# Fitting a Nanobody to a Greasy Strand Surface on an Archaeal Acyltransferase

The surface covered here is a patch of neighbouring strands, rich in greasy side chains and edged by loops that add more greasy residues and a few polar ones. It belongs to an archaeal acyltransferase, or possibly one domain of it. The binder is a nanobody. Structures and outcomes alike are computed, not measured: each binding effect is a prediction read from modelled interfaces.

Target sequence: MPGLGALVLRRLGAKMGQGAIASFVADPYMIEMGDGSMAGGGSIISGHIFDRGKLRVGKIKIGKNVVIGGNSVVFPDVEIGDNSVVGALSLVTSGTRIPPNQVWAGIPARPMMTIDGKPLREEKDKNSEAGGLS

Starting nanobody: EVQLVESGGGLVQPGGSLRLSCAASDYTFSIILMGWYRQAPGKGREFVAAIFWNGDTQYADSVKGRFTISRDNSKNTVYLQMNSLRAEDTAVYYCAALVLSSDFGIYWGQGTQVTVSS

Numbering runs sequentially along each chain. In the starting model, the binder's CDR3 crossed the strands. Its Phe104 lay among the target's Ile44, His48, Ile49 and Val73, and paired backbone to backbone with the target's Phe50. The binder's CDR2 residue Phe52 sat against Leu89, Leu91 and Ile107 of the target, while Leu33 in CDR1 met Leu91. This was the first working design.

## D56V, Q58K and F104L

This mutant changed two CDR2 residues and one in CDR3, with no real predicted change in binding. Val56 still touched the target's Leu89. Lys58 lost its side chain's hydrogen bond to the Leu89 backbone, and the binder's Trp53 lost Asn71. Leu104 gave up Ile44, His48 and Val73 but reached Phe75. Leucine is still greasy, which may be why the smaller side chain was tolerated. The working design stayed as it was.

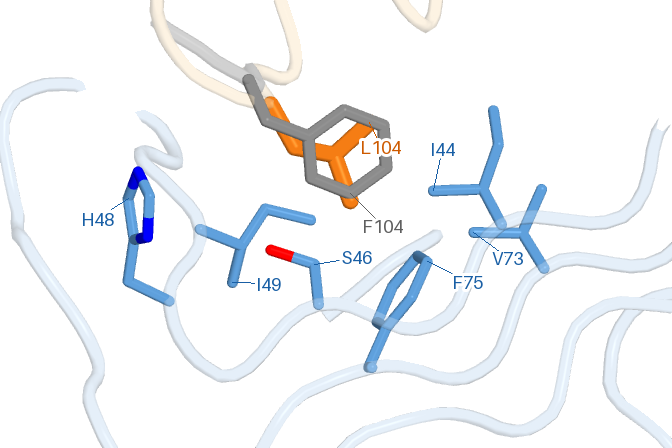
F104L beside the target's Ile44, Ser46, His48, Ile49, Val73 and Phe75, with the old side chain gray, the new one orange and the target's residues blue. In every panel, a dashed line is a polar contact in that particular model; the text goes by what most predictions agree on, which may be fewer bonds.

## G105R

This single CDR3 change brought a predicted gain and was carried forward. Gly105 had made only slight contact with the target's Ile49 and Phe50, whereas Arg105 lay against Phe50. Nearby, the binder's Leu98 and Phe104 both gained contact with the target's Phe75. A likely reason is size: arginine offers a long side chain where glycine has none.

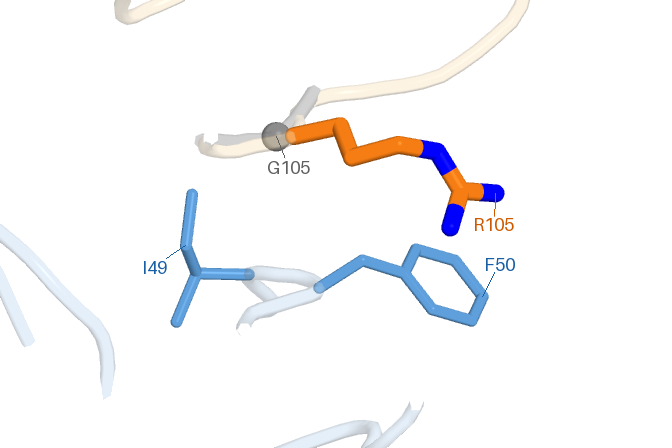
G105R beside the target's Ile49 and Phe50.

## F104Y

Adding a hydroxyl to the central CDR3 ring left predicted binding about level, so Phe104 stayed. Tyr104 kept Ile44 and Ser46 of the target and added Ala26, but lost Ile49, Val73 and Phe75. Its backbone gained a hydrogen bond to His48 and kept its pairing with Phe50. That new bond may have offset the lost greasy contact.

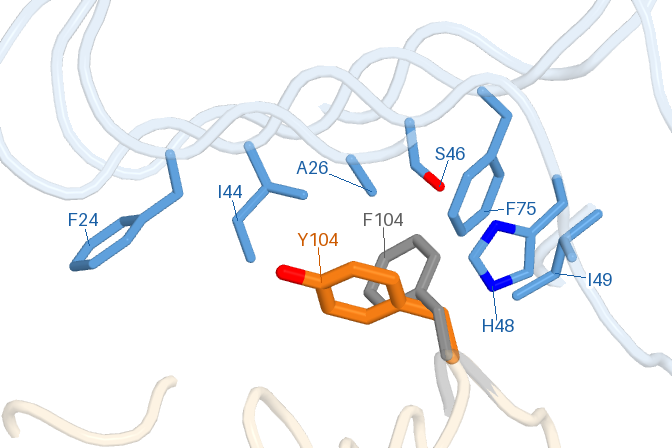
F104Y among the target's Phe24, Ala26, Ile44, Ser46, His48, Ile49 and Phe75.

## Q58I, F104A and R105K

Together, these three changes caused a large predicted loss, and none was kept. The mutant had no reliable modelled placement, so only the old contacts can be discussed: Gln58 with Leu89 and Ile107 of the target, Phe104 across the strands, and Arg105 on Phe50. Alanine at 104 removes most of a large greasy side chain, a plausible cause, though the trio was never separated.

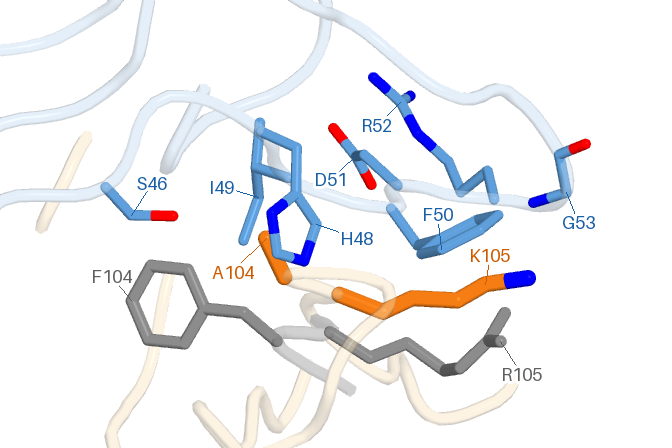
F104A and R105K, laid onto the earlier design's pose, near the target's Ser46, His48, Ile49, Phe50, Asp51, Arg52 and Gly53.

## F52H and D103W

This pair, one change in CDR2 and one in CDR3, also gave a large predicted loss and was dropped. Phe52 had rested on the target's Leu89 and Ile107; Asp103 had bonded to His48 and touched Phe50. No dependable interface replaced these. Histidine is more polar than phenylalanine, which may suit those greasy neighbours poorly, but Trp103 could equally be to blame.

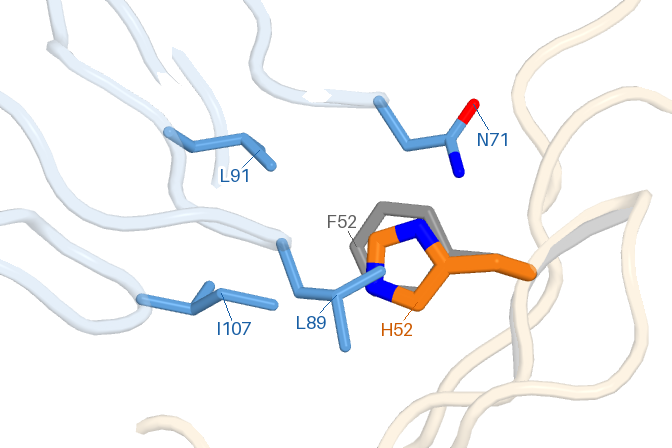
F52H, laid onto the earlier design's pose, near the target's Asn71, Leu89, Leu91 and Ile107.

## F52M

On its own, this CDR2 change produced a large predicted loss, and Phe52 was retained. Methionine is greasy too, yet the model found no settled position for the mutant against the target's Leu89 and Ile107. Greasiness alone therefore seems insufficient here; the missing aromatic ring may matter.

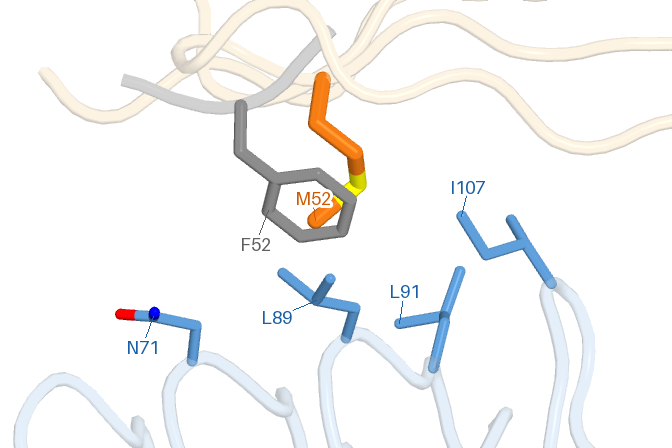
F52M near the target's Asn71, Leu89, Leu91 and Ile107.

## D56S and I106F

With one change in CDR2 and one late in CDR3, this mutant showed a predicted gain, and both changes entered the working design. Ser56 still touched the target's Leu89, as Asp56 had. Phe106 kept Ile49, Asp51, Phe75 and Leu133, along with the backbone pairing to Phe50. Asp103 of the binder even lost its bond to His48. The listed contacts do not explain the gain; phenylalanine's larger greasy surface may have helped, but the credit is shared.

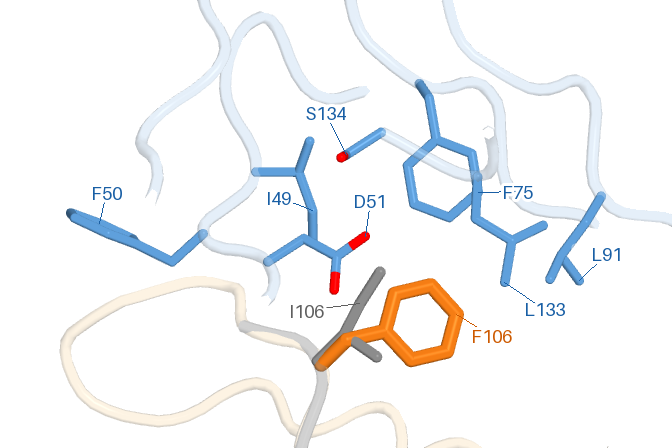
I106F among the target's Ile49, Phe50, Asp51, Phe75, Leu91, Leu133 and Ser134.

## F52W, S56L and L100M

This trio of changes, two in CDR2 and one in CDR3, met a large predicted loss and was rejected. Before it, the binder's Phe52 touched Leu89 and Ile107 of the target, Ser56 touched Leu89, and Leu100 touched Phe24. The mutant had no trustworthy pose. Tryptophan is aromatic but bulkier than phenylalanine, so it may not have fitted, although any of the three could be responsible.

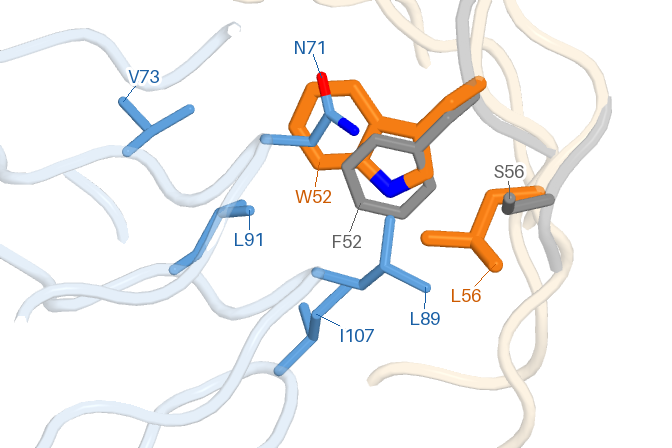
F52W and S56L, laid onto the earlier design's pose, near the target's Asn71, Val73, Leu89, Leu91 and Ile107.

## A50L, F104L and R105K

Here too the predicted loss was large, and the working design stood. Ala50, in CDR2, had only brushed the target's Ile107, while Phe104 and Arg105 held their usual CDR3 contacts. The model could not place the mutant reliably. Leu104 had been tolerated in an earlier set, so crowding by the bulkier Leu50 is one suspect, with Lys105 another.

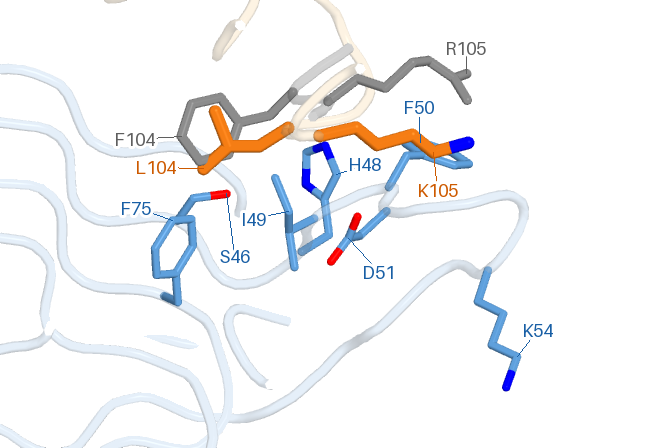
F104L and R105K, laid onto the earlier design's pose, near the target's Ser46, His48, Ile49, Phe50, Asp51, Lys54 and Phe75.

## W53R, R105A and F106L

These changes, one in CDR2 and two in CDR3, left the prediction essentially unmoved, and none was adopted. Arg53 lost Trp53's hydrogen bond to the target's Asn71 and found no steady partner. Ala105 made only faint contact with Ile49 and Phe50. Leu106 kept Asp51, Leu133 and the backbone pairing, but lost Ile49 and Phe75. Meanwhile the binder's Phe52 gained Leu91 and Asp103 regained His48, which may have balanced the account.

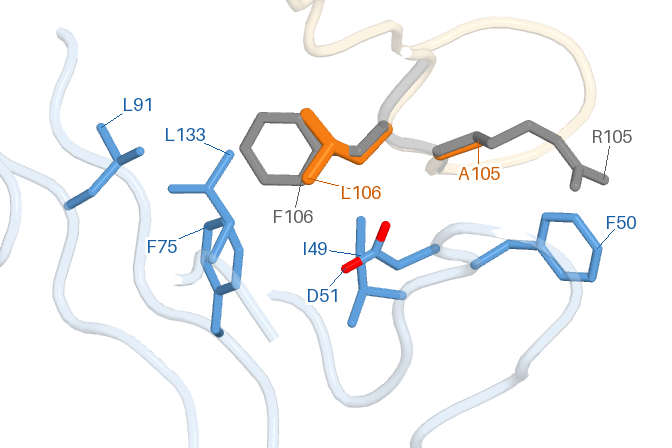
F106L and R105A near the target's Ile49, Phe50, Asp51, Phe75, Leu91 and Leu133.

## L100I

Exchanging one greasy CDR3 side chain for its isomer gave a predicted loss, so Leu100 remained. Ile100 still touched the target's Phe24, and the binder's Asp103 even regained its bond to His48. The contacts do not account for the result. Isoleucine matches leucine in size but branches closer to the backbone, so shape is a tentative explanation.

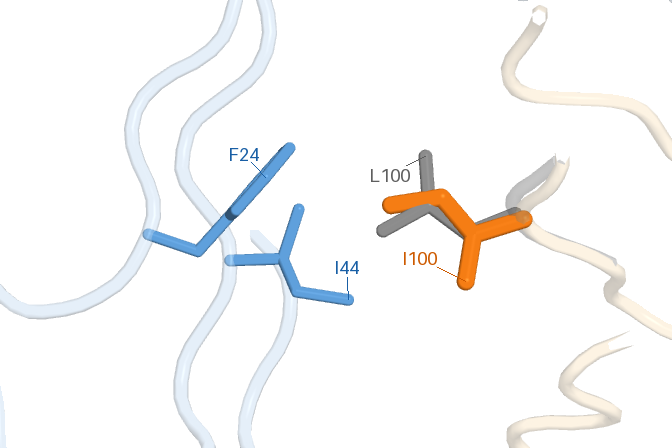
L100I beside the target's Phe24 and Ile44.

## A50V

This small CDR2 change, made alone, carried a large predicted loss; Ala50 was kept. Alanine had made only marginal contact with the target's Ile107, and the valine mutant had no dependable placement. Valine is larger, so crowding is the simplest inference.

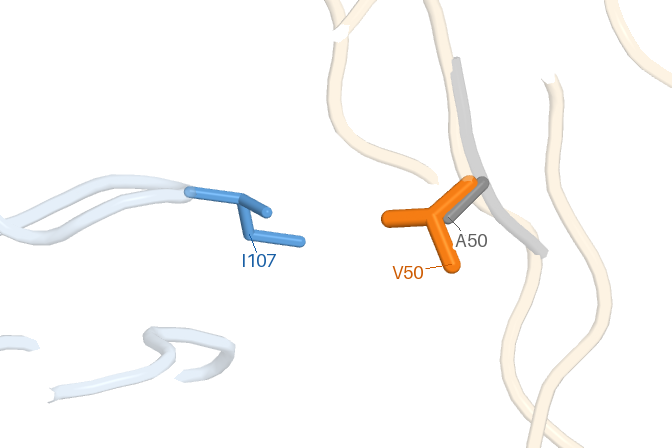
A50V, laid onto the earlier design's pose, beside the target's Ile107.

## T57Y and F106I

Pairing a larger CDR2 residue with a return to isoleucine at 106 led to a predicted loss, and neither change was kept. Tyr57 met the target's Leu89 no better than Thr57 had. Ile106 kept all of Phe106's listed contacts, while the binder's Leu33 lost Leu91. Phenylalanine's larger surface may again be what was missed, but the pair was not separated.

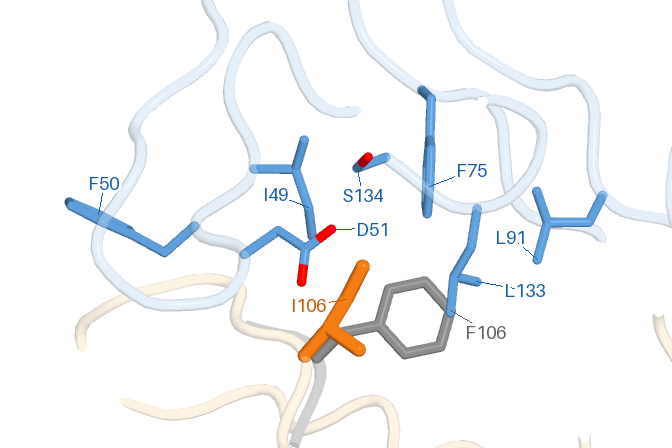
F106I among the target's Ile49, Phe50, Asp51, Phe75, Leu91, Leu133 and Ser134.

## L33V

Trimming this CDR1 side chain caused a large predicted loss, and Leu33 stayed. Leucine had rested on the target's Leu91; the valine mutant had no reliable pose. Valine is greasy but smaller, so it may have filled the space less well.

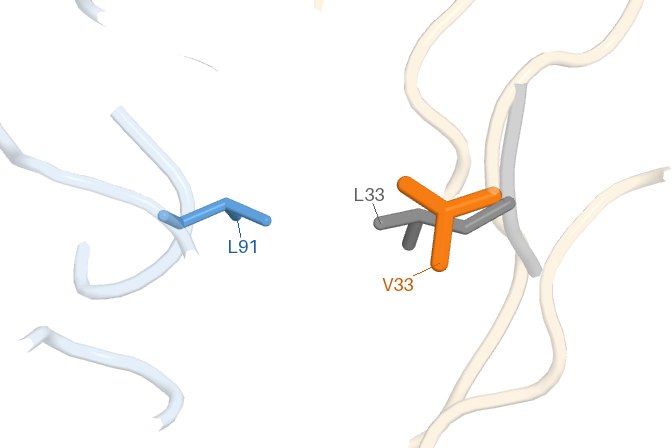
L33V beside the target's Leu91.

## F104N

A polar residue at the centre of CDR3 brought a large predicted loss, and Phe104 was retained. Its ring had touched Ile44, Ile49, Val73 and Phe75 of the target, and no dependable arrangement replaced it. Asparagine is small and polar, a poor match for such greasy company. Tyrosine, which keeps the ring, had been tolerated.

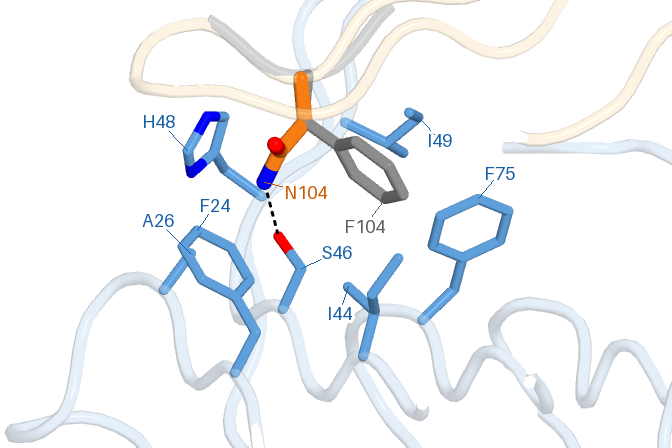
F104N among the target's Phe24, Ala26, Ile44, Ser46, His48, Ile49 and Phe75.

## L33S, Q58N and F106Y

This mutant, changed in all three CDRs, suffered a large predicted loss and was discarded. The earlier contacts of Leu33 with the target's Leu91, Gln58 with Leu89 and Ile107, and Phe106 with its greasy neighbours had no reliable successors. Serine is smaller than leucine and polar, so Ser33 is a reasonable suspect, but the other two changes cannot be cleared.

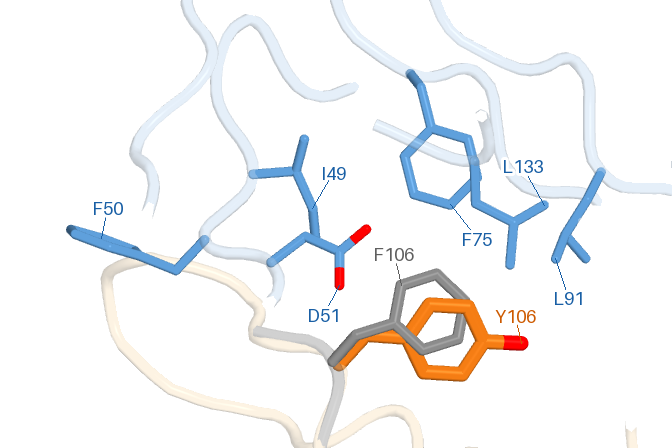
F106Y, laid onto the earlier design's pose, near the target's Ile49, Phe50, Asp51, Phe75, Leu91 and Leu133.

## F52E and L100W

The outcome of this CDR2 and CDR3 pair was a large predicted loss, leaving the working design untouched. Phe52 had faced the target's Leu89 and Ile107, and Leu100 its Phe24; the mutant was not placed dependably. A negative charge among greasy residues is unfavorable, which may explain much of the loss, though Trp100 was never tested alone.

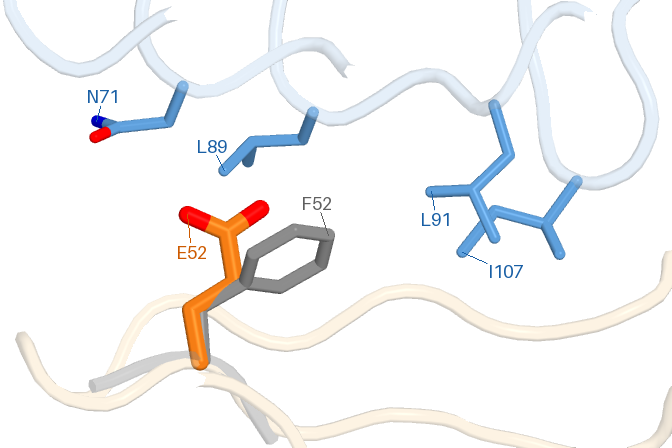
F52E, laid onto the earlier design's pose, near the target's Asn71, Leu89, Leu91 and Ile107.

## D103R, F104L and R105A

These three neighbouring CDR3 changes gave a predicted gain and were all carried forward. Arg103 and Ala105 both touched the target's Phe50, as their predecessors had. Leu104 lost Ile44, Ser46 and Val73 but kept His48, Ile49 and Phe75, and its backbone added a hydrogen bond to His48 while still pairing with Phe50. That extra bond may have helped, but no single change can be credited.

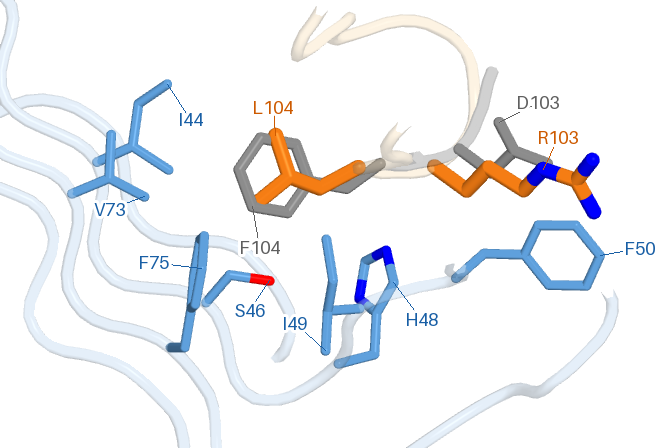
F104L and D103R among the target's Ile44, Ser46, His48, Ile49, Phe50, Val73 and Phe75.

## The overall best

This last mutant was the best of all, with a large predicted gain over the start. It carried D56S, D103R, F104L, G105A and I106F.

Final nanobody: EVQLVESGGGLVQPGGSLRLSCAASDYTFSIILMGWYRQAPGKGREFVAAIFWNGSTQYADSVKGRFTISRDNSKNTVYLQMNSLRAEDTAVYYCAALVLSSRLAFYWGQGTQVTVSS

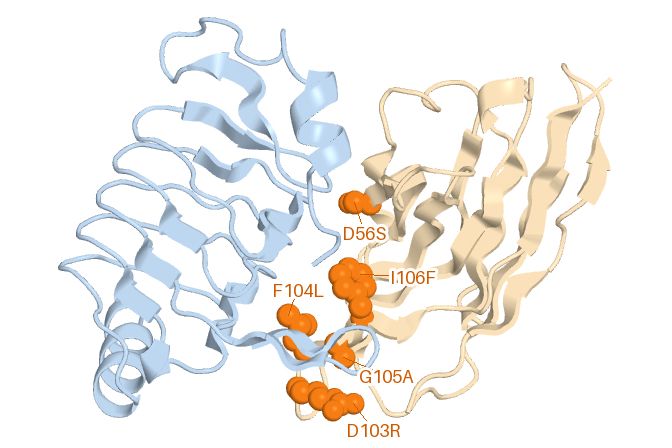
The whole final complex, with the target pale blue, the binder pale orange and the side chains that differ from the start shown as orange spheres.

## What this target wants from a binder

The predictions favor a greasy core with closely matched shapes. At binder position 52, phenylalanine facing the target's Leu89 and Ile107 looks hard to replace: methionine failed alone, and histidine, tryptophan and glutamate failed in company. Position 33 favors leucine against Leu91, and position 50 favors a residue as small as alanine. Position 100 favors leucine against Phe24, since even isoleucine was predicted to be worse.

Position 104 favors a sizeable greasy or aromatic side chain. Tyrosine was tolerated and leucine joined the final gain, though leucine also appeared in a failed set; asparagine is best avoided. Phenylalanine at 106 looks favorable, but it was never tested alone. At 105, arginine improved on glycine, yet alanine later served beside Arg103, so the best choice seems to depend on its neighbours.

The rim looks more forgiving. Position 56 accepted serine and valine, and the polar contacts of Trp53 and Gln58 were each lost once, within sets, without a predicted penalty. The clearest things to avoid are extra bulk at 50, a shortened side chain at 33, and any replacement of Phe52 tried here.